# Designing a minibinder for a Wenyingzhuangia repeat protein

A site made largely of β-strands poses a double chemical problem. Its exposed backbone groups need hydrogen-bond partners in the right geometry, while its mix of aromatic, aliphatic and polar side chains needs a complementary surface. Here the site belongs to a bacterial repeat domain-containing protein from Wenyingzhuangia, and the binder has 71 residues.

Target, possibly one domain of the protein: MKRLLFISIFALFLTSCIKDDDDCNLNYRFDTLPVESITLPSSFELNEKYDITINYNLPNSSHNFYQLYFEHNNKERIVAVISYVNEDVSATGPVINKDYTFKLTAAQEDEYIFKIWKGKDENDDDIYETFTVPVIDSSQN

Starting binder: QLSLEDLKDQLRDDGKKISPEEAQRLIAKNGGLDVKPDDASFAIAYIDGNDLVLNYYDEEGKPLMRQRIKQ

In silico complex, binder last:
Amino acid sequence: MKRLLFISIFALFLTSCIKDDDDCNLNYRFDTLPVESITLPSSFELNEKYDITINYNLPNSSHNFYQLYFEHNNKERIVAVISYVNEDVSATGPVINKDYTFKLTAAQEDEYIFKIWKGKDENDDDIYETFTVPVIDSSQN
Amino acid sequence: QLSLEDLKDQLRDDGKKISPEEAQRLIAKNGGLDVKPDDASFAIAYIDGNDLVLNYYDEEGKPLMRQRIKQ
Repeated sequence: MKRLLFISIFALFLTSCIKDDDDCNLNYRFDTLPVESITLPSSFELNEKYDITINYNLPNSSHNFYQLYFEHNNKERIVAVISYVNEDVSATGPVINKDYTFKLTAAQEDEYIFKIWKGKDENDDDIYETFTVPVIDSSQN
Repeated sequence: QLSLEDLKDQLRDDGKKISPEEAQRLIAKNGGLDVKPDDASFAIAYIDGNDLVLNYYDEEGKPLMRQRIKQ
């Protein structure tokens, strides 16, 4: 009784992964996706915490969210989305719109300069959309 | 310039596993502590050239965020 059930379960697991071809997701790449928009307040209060939401698109069924890319360069904050692309899935299906929310403590004085990645131009140079958010220190006169 | 070569760094042998709190202290030392990914359980930290790089993961090891602190 248990041995027959174990054999069935074992065969099912092997069937799931023995196909080291089309049914196992072994053929993949990473891609960078544009950030469509970022929702920012008109100003930050120094040392206050904020939820920051970005919006992006998965262009077809082969793309999946992998991670947020976030770069700190002085007052600049660069944001992009990294996707995991399954090469074995047809690049079809609808565009899927997604949000990603992260927490930010406004510890940088004076201003933040957000740069959301919009893709690359003809010369393979990065395109950014830039937003400046002033930081207000209400403790000052 | 953004580069997909940076994504291979998540598998680096010289990465140091640290808590999210240690990552925040490390970022503060390097000129900015302002972003924390939700649900982070640990980070892998390393130096790439002059840059501090942190890759955050949840309890299940799912990647959440990659932070790069430029010098």

All structures and binding effects are computed rather than measured, and may be mistaken. Each variant is compared with the working design, the best so far. Changes always refer to the binder, and target residues are labelled as such.

## 1. Q1M

Q: What does methionine do in place of the glutamine that begins the chain?

A: Q1M ranks about level and is not kept. Q1 only grazes target K120 and D124 to D126, and M1 finds no lasting partner, so little seems to depend on this position.

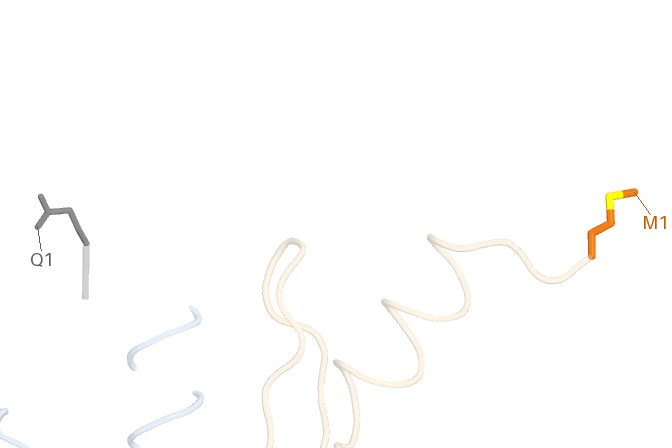
Q1M, with the old side chain gray and the new one orange; target residues are blue in these close-ups, but none is near enough to appear here. The close-ups each come from a single predicted structure, whose polar contacts are dashed; the description keeps to bonds found in a majority of the models.

## 2. L2I+L7F+P63N+Q67K

Q: How does the binder take changes in two loops, helix 1 and strand 5?

A: The modelled interface deteriorates sharply. In the working design, L2 rests against target Y69 and W117, L7 against target F30 and I82, and P63 against target Y66, while binder Q67 hydrogen-bonds to target H72. The variant cannot be placed reliably, and no single change can be blamed.

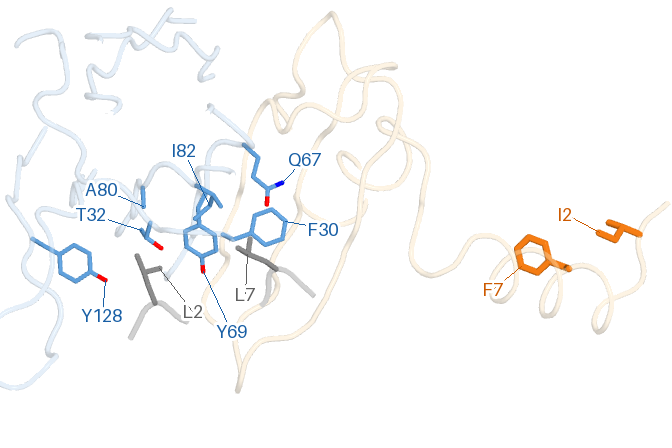
L2I and L7F on the earlier pose, near target F30, Y69 and I82.

## 3. P63L

Q: What if leucine replaces the proline just before strand 5?

A: P63L falls far behind in the prediction. P63 lies against target Y66, whereas the leucine variant has no dependable binding position. Both residues are nonpolar, so proline's shape or its restraint of the backbone may be what counts.

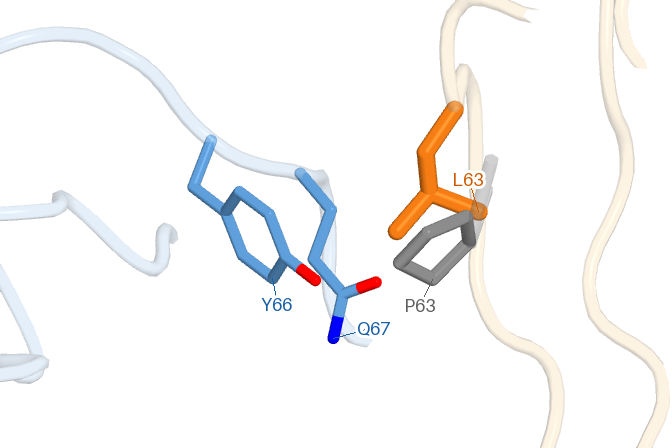
P63L beside target Y66 and Q67.

## 4. R66K

Q: What follows from trading one positive side chain for another in strand 5?

A: R66K leaves the ranking essentially unchanged and is set aside. Lysine keeps the backbone hydrogen bonds to target L68 and F70 and the contact with target Y69, but stops leaning on target Q67. The pose shifts, and binder Q67 loses its bond to target H72. The preserved backbone pairing probably matters more than these details.

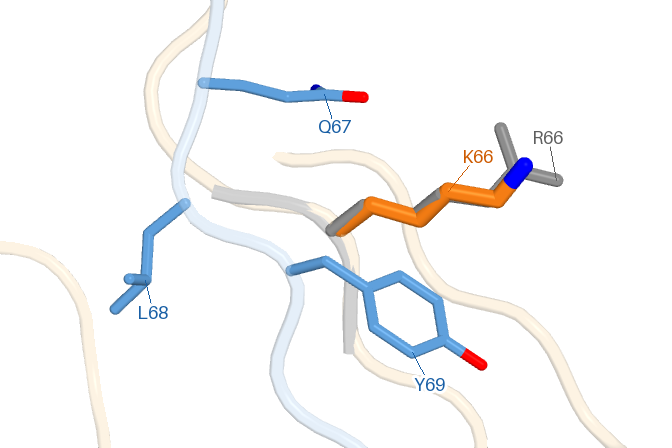
R66K with target Q67, L68 and Y69.

## 5. Q10L+G32A+N55A+M65E

Q: How do three nonpolar substitutions fare alongside a new acid in strand 5?

A: This variant ranks far lower. Originally, Q10 hydrogen-bonds to target Y66 and Q67, G32 and N55 make only glancing contacts, and M65 covers target L68 and F70. No trustworthy pose remains. A charge against that hydrophobic patch is a plausible cause, though M65E is not isolated.

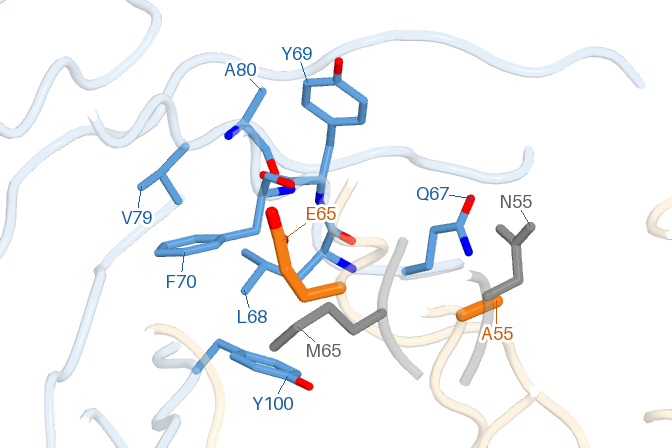
M65E and N55A on the earlier pose, near target Q67, L68 and F70.

## 6. L4F+R66Y

Q: What happens with new aromatic rings in helix 1 and strand 5?

A: The modelled interface improves, and L4F+R66Y becomes the working design. F4 brushes target T32, where L4 had no regular partner. Binder Y66 keeps arginine's backbone bonds and its contacts with target Q67 and Y69. As the pose shifts, P63 gains contact with target Q67, while several contacts, including R68 against target E71, disappear. This does not clearly explain the gain or credit either change.

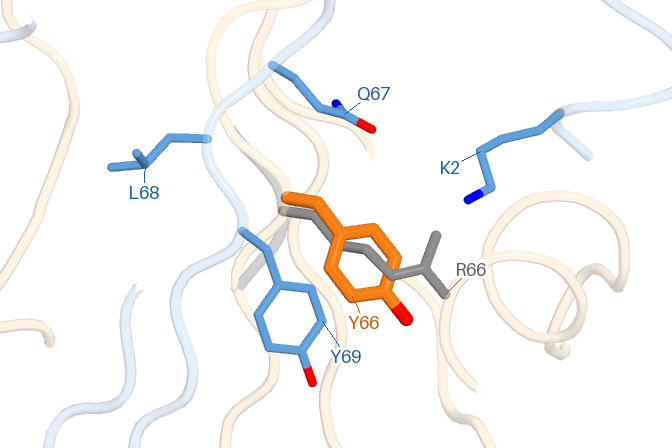
R66Y with target Q67, L68 and Y69.

## 7. Q1M+D34V+P63Y+R68Q

Q: What comes of replacing charged residues in strands 2 and 5, together with two loop residues?

A: The variant drops far behind in the prediction, with no credible pose. In the working design, D34 forms a salt bridge with target R77, P63 meets target Y66 and Q67, and R68 pairs its backbone with target F70 and H72. Losing proline is a suspect, given P63L, but the other changes may contribute.

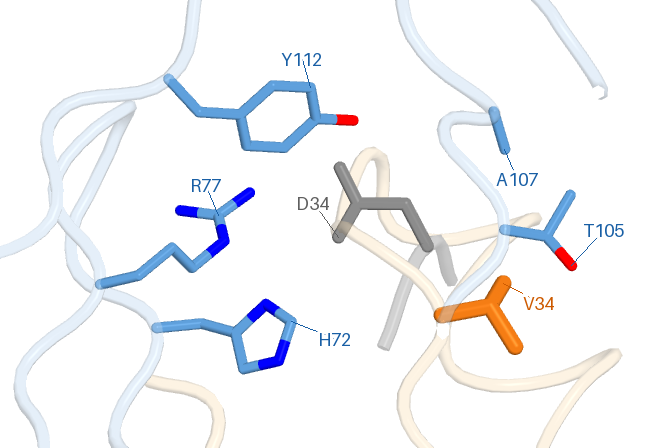
D34V among target R77, T105 and Y112.

## 8. Y46E

Q: What does glutamate do in place of a tyrosine in strand 3?

A: Y46E ranks much lower. Y46 has no persistent target contact, and E46 merely skims target L12. Yet the pose moves, breaking the backbone bond between binder K36 and target K103. The tyrosine may support the binder's own fold, which would make the damage indirect.

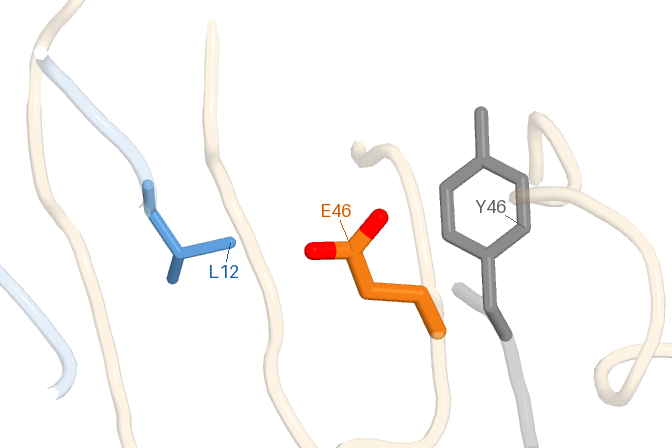
Y46E near target L12, with the old binder laid onto the new pose.

## 9. K36F

Q: How does phenylalanine compare with lysine in strand 2?

A: K36F comes out about even in the prediction and is not adopted. Although the pose shifts, either residue bonds to target K103 through its backbone, which needs no particular side chain.

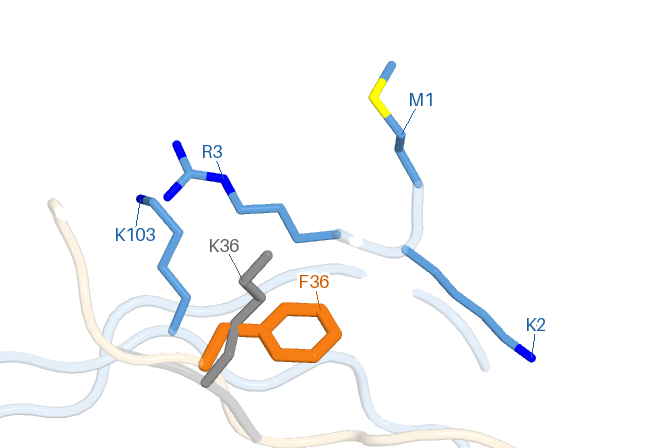
K36F near target K103.

## 10. L2I

Q: What if the second residue's branch moves closer to the backbone?

A: The ranking hardly moves with L2I, so leucine stays. The pose shifts, but both isomers only brush target D126, leaving little contact to gain or lose.

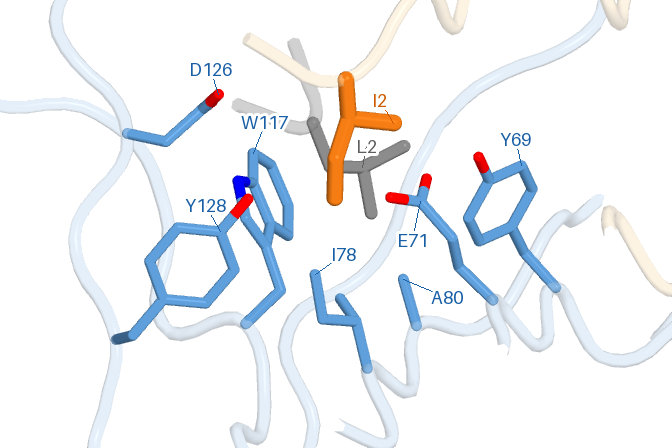
L2I with target Y69, W117 and D126.

## 11. D34A

Q: What is the effect of trimming aspartate to alanine in strand 2?

A: D34A comes out ahead in the prediction and is carried forward. Alanine gives up the salt bridge to target R77 and the contacts with target Y112, keeping the backbone bond to target T105. In the shifted pose, the backbone of binder G31 bonds to target R77, and that of G32 to target A107 and Y112. Removing the aspartate may let this loop settle closer, more than repaying the lost charge pair.

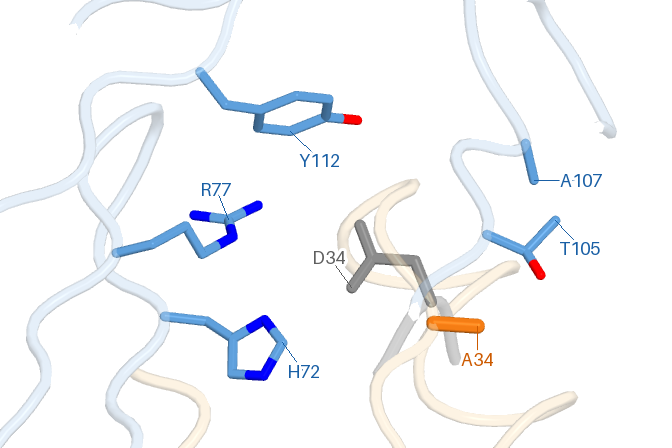
D34A among target R77, T105, A107 and Y112.

## 12. L2I+A34N

Q: How does a neutral amide at position 34 fare when paired with L2I?

A: The modelled interface holds steady, and the working design stands. Neither residue at position 2 engages the target consistently, and N34 retains the backbone bond to target T105. The pose shifts and binder N55 gains a hydrogen bond to target Q67, without apparent benefit.

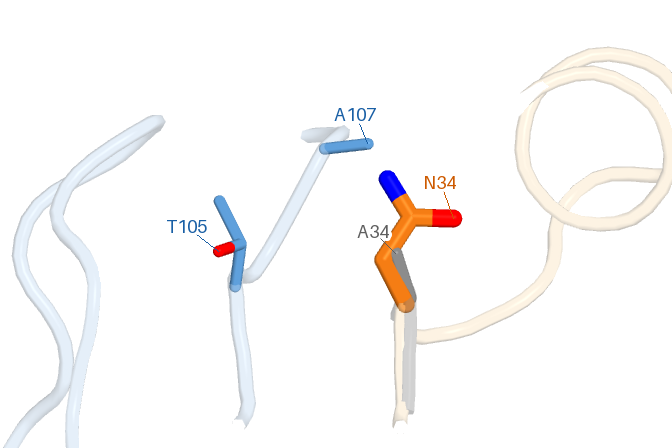
A34N beside target T105 and A107.

## 13. G32R+A34Q

Q: What do longer side chains do in strand 2 and the loop before it?

A: The pair ranks far lower. Q34 still bonds to target T105, but R32 loses glycine's backbone bonds to target A107 and Y112 and only grazes A107. The loop may need glycine's small size or flexibility, although A34Q could share the blame.

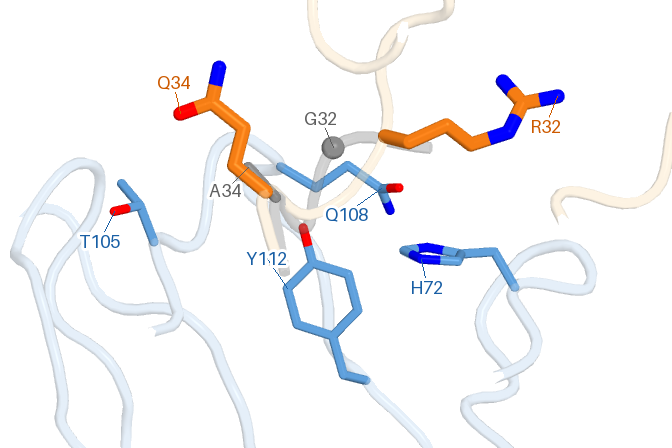
G32R and A34Q near target H72, T105, Q108 and Y112.

## 14. A34N+K36F+N55D+Y66R

Q: What results from combining changes across strands 2, 4 and 5?

A: This variant ranks higher and becomes the working design. N34 and F36 keep their backbone bonds, and F36 now also lies against target K103, whose long aliphatic stem can suit a ring. D55, like N55, has only a faint contact with target Q67. R66 keeps its backbone pairing and its contact with target Y69 but not with target Q67, and binder R68 also comes to rest on target Y69. None of these changes is isolated here, and K36F alone was neutral earlier, so the credit goes to the set.

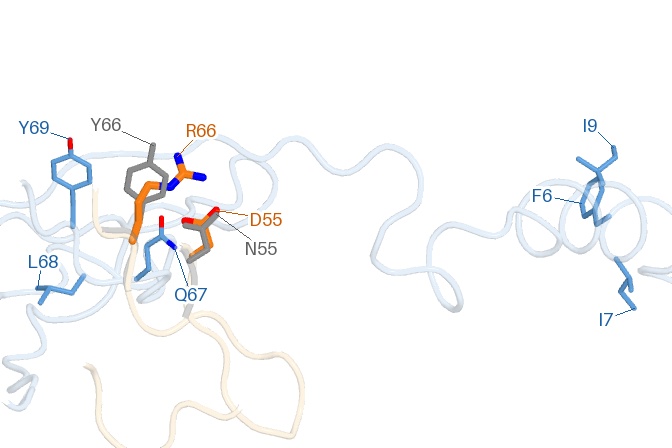
Y66R and N55D near target Q67, L68 and Y69.

## 15. L33Y+P63F

Q: How do aromatics fare in strand 2 and the loop before strand 5?

A: The modelled interface deteriorates greatly. L33 nestles among target R77, L104, A106 and Y112, and P63 sits against target Y66. With both replaced, the binder's placement is uncertain, and either larger ring could be responsible.

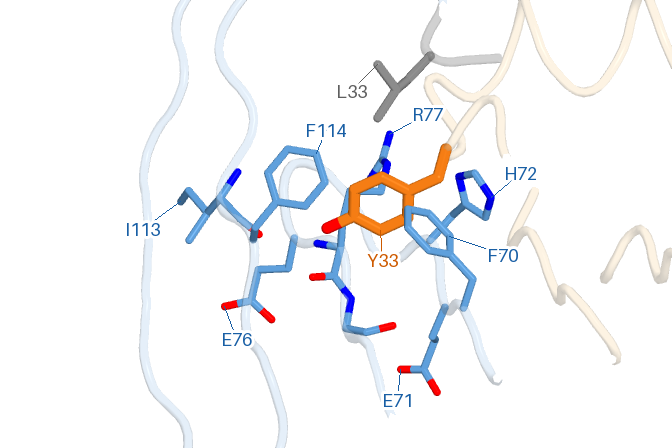
L33Y on the earlier pose, near target F70, H72, R77 and F114.

## 16. N30G+G31A+P63L+L64Q

Q: What follows from altering the approaches to both strand 2 and strand 5?

A: The variant finishes far behind in the prediction. Position 30 stays out of steady contact. A31 trades glycine's bond to target Y112 for one to target R77 and meets target H72. L63 touches target Y66 and Q67, and Q64 keeps leucine's bonds to target L68 and Y100. These contacts do not explain the drop, though proline is again missing.

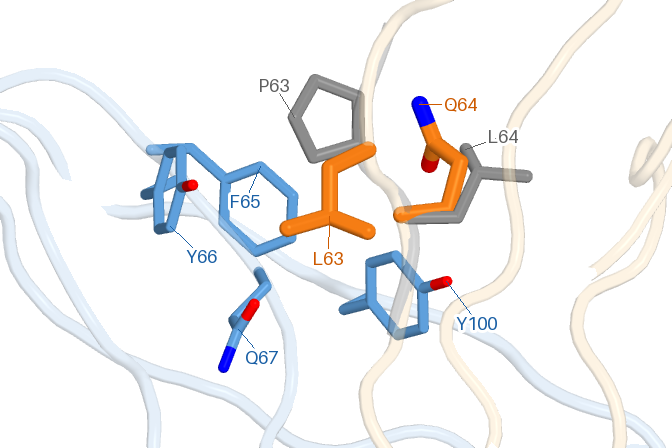
L64Q and P63L with target F65, Y66, Q67 and Y100.

## 17. M65Q

Q: What if a polar side chain of similar length replaces methionine in strand 5?

A: M65Q ranks much lower. M65 touches target L68 and F102, whereas Q65 keeps only L68, and binder G31 loses its bond to target Y112. An amide probably suits this oily patch poorly, which also fits the earlier variant containing M65E.

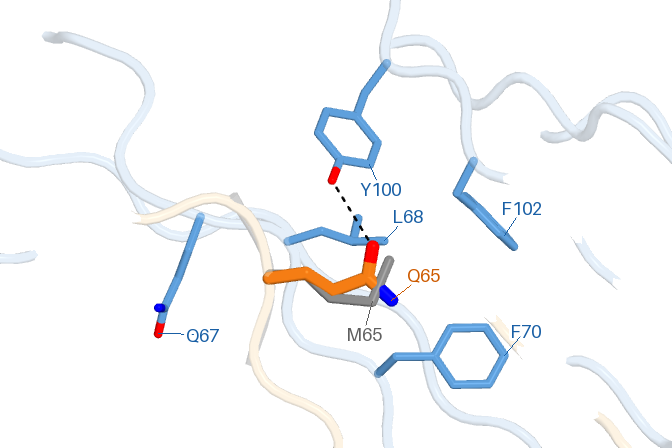
M65Q among target L68, F70 and F102.

## 18. L33Y

Q: What does tyrosine at position 33 do on its own?

A: With L33Y, the modelled interface deteriorates severely. Tyrosine holds none of leucine's contacts with target R77, L104, A106 and Y112. The pose shifts, and binder G31 and G32 lose their bonds to the target. New contacts, such as binder L11 against target F30, do not compensate. The ring is probably too large for leucine's niche.

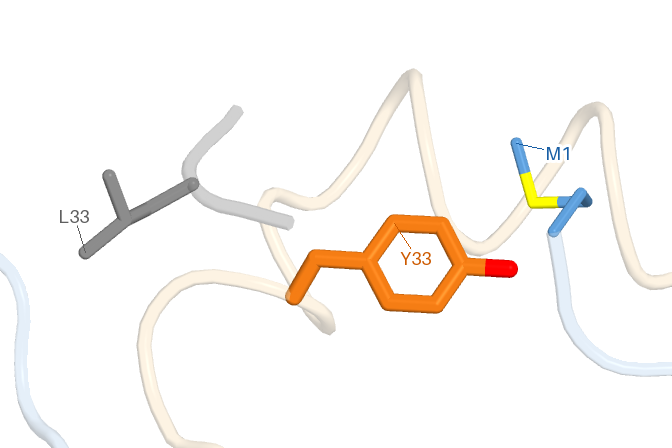
L33Y near target M1, with the old binder laid onto the new pose.

## What this target wants

The best design is variant 14, which ranks far above the start and has a confidently predicted interface. Its net changes are L4F+D34N+K36F+N55D, with position 66 back at arginine.

Final binder: QLSFEDLKDQLRDDGKKISPEEAQRLIAKNGGLNVFPDDASFAIAYIDGNDLVLDYYDEEGKPLMRQRIKQ

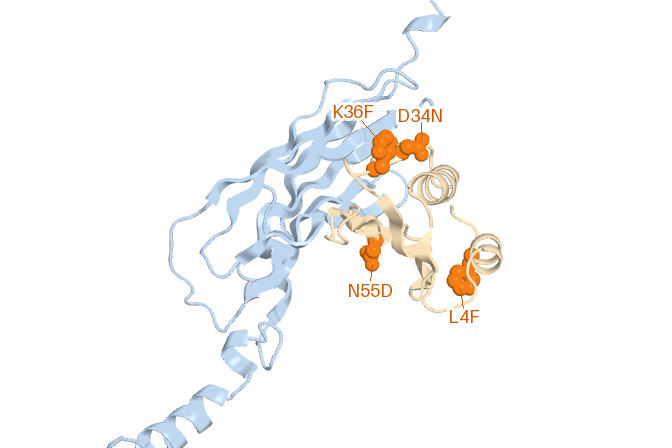
The final complex, with the target pale blue, the binder pale orange and side chains that differ from the start as orange spheres.

The predictions favor backbone pairing along two target strands. Binder positions 34 and 36 bond to target T105 and K103, while positions 64, 66, 68 and 70 bond to target L68, F70 and H72. Side chains have some latitude there: alanine or asparagine at 34, lysine or phenylalanine at 36, and arginine, lysine or tyrosine at 66.

Between those strands, the predictions favor nonpolar side chains that fit: leucine at 33, methionine at 65 and, though never varied, valine at 35 against target F70, F102 and L104. They also favor keeping proline at 63, tyrosine at 46 and, less certainly, glycines at 31 and 32. The changes to avoid are a bulky ring at 33, a polar residue at 65, an acid at 46 and the loss of P63. The salt bridge from position 34 to target R77 is not worth preserving, since the design ranks higher without it.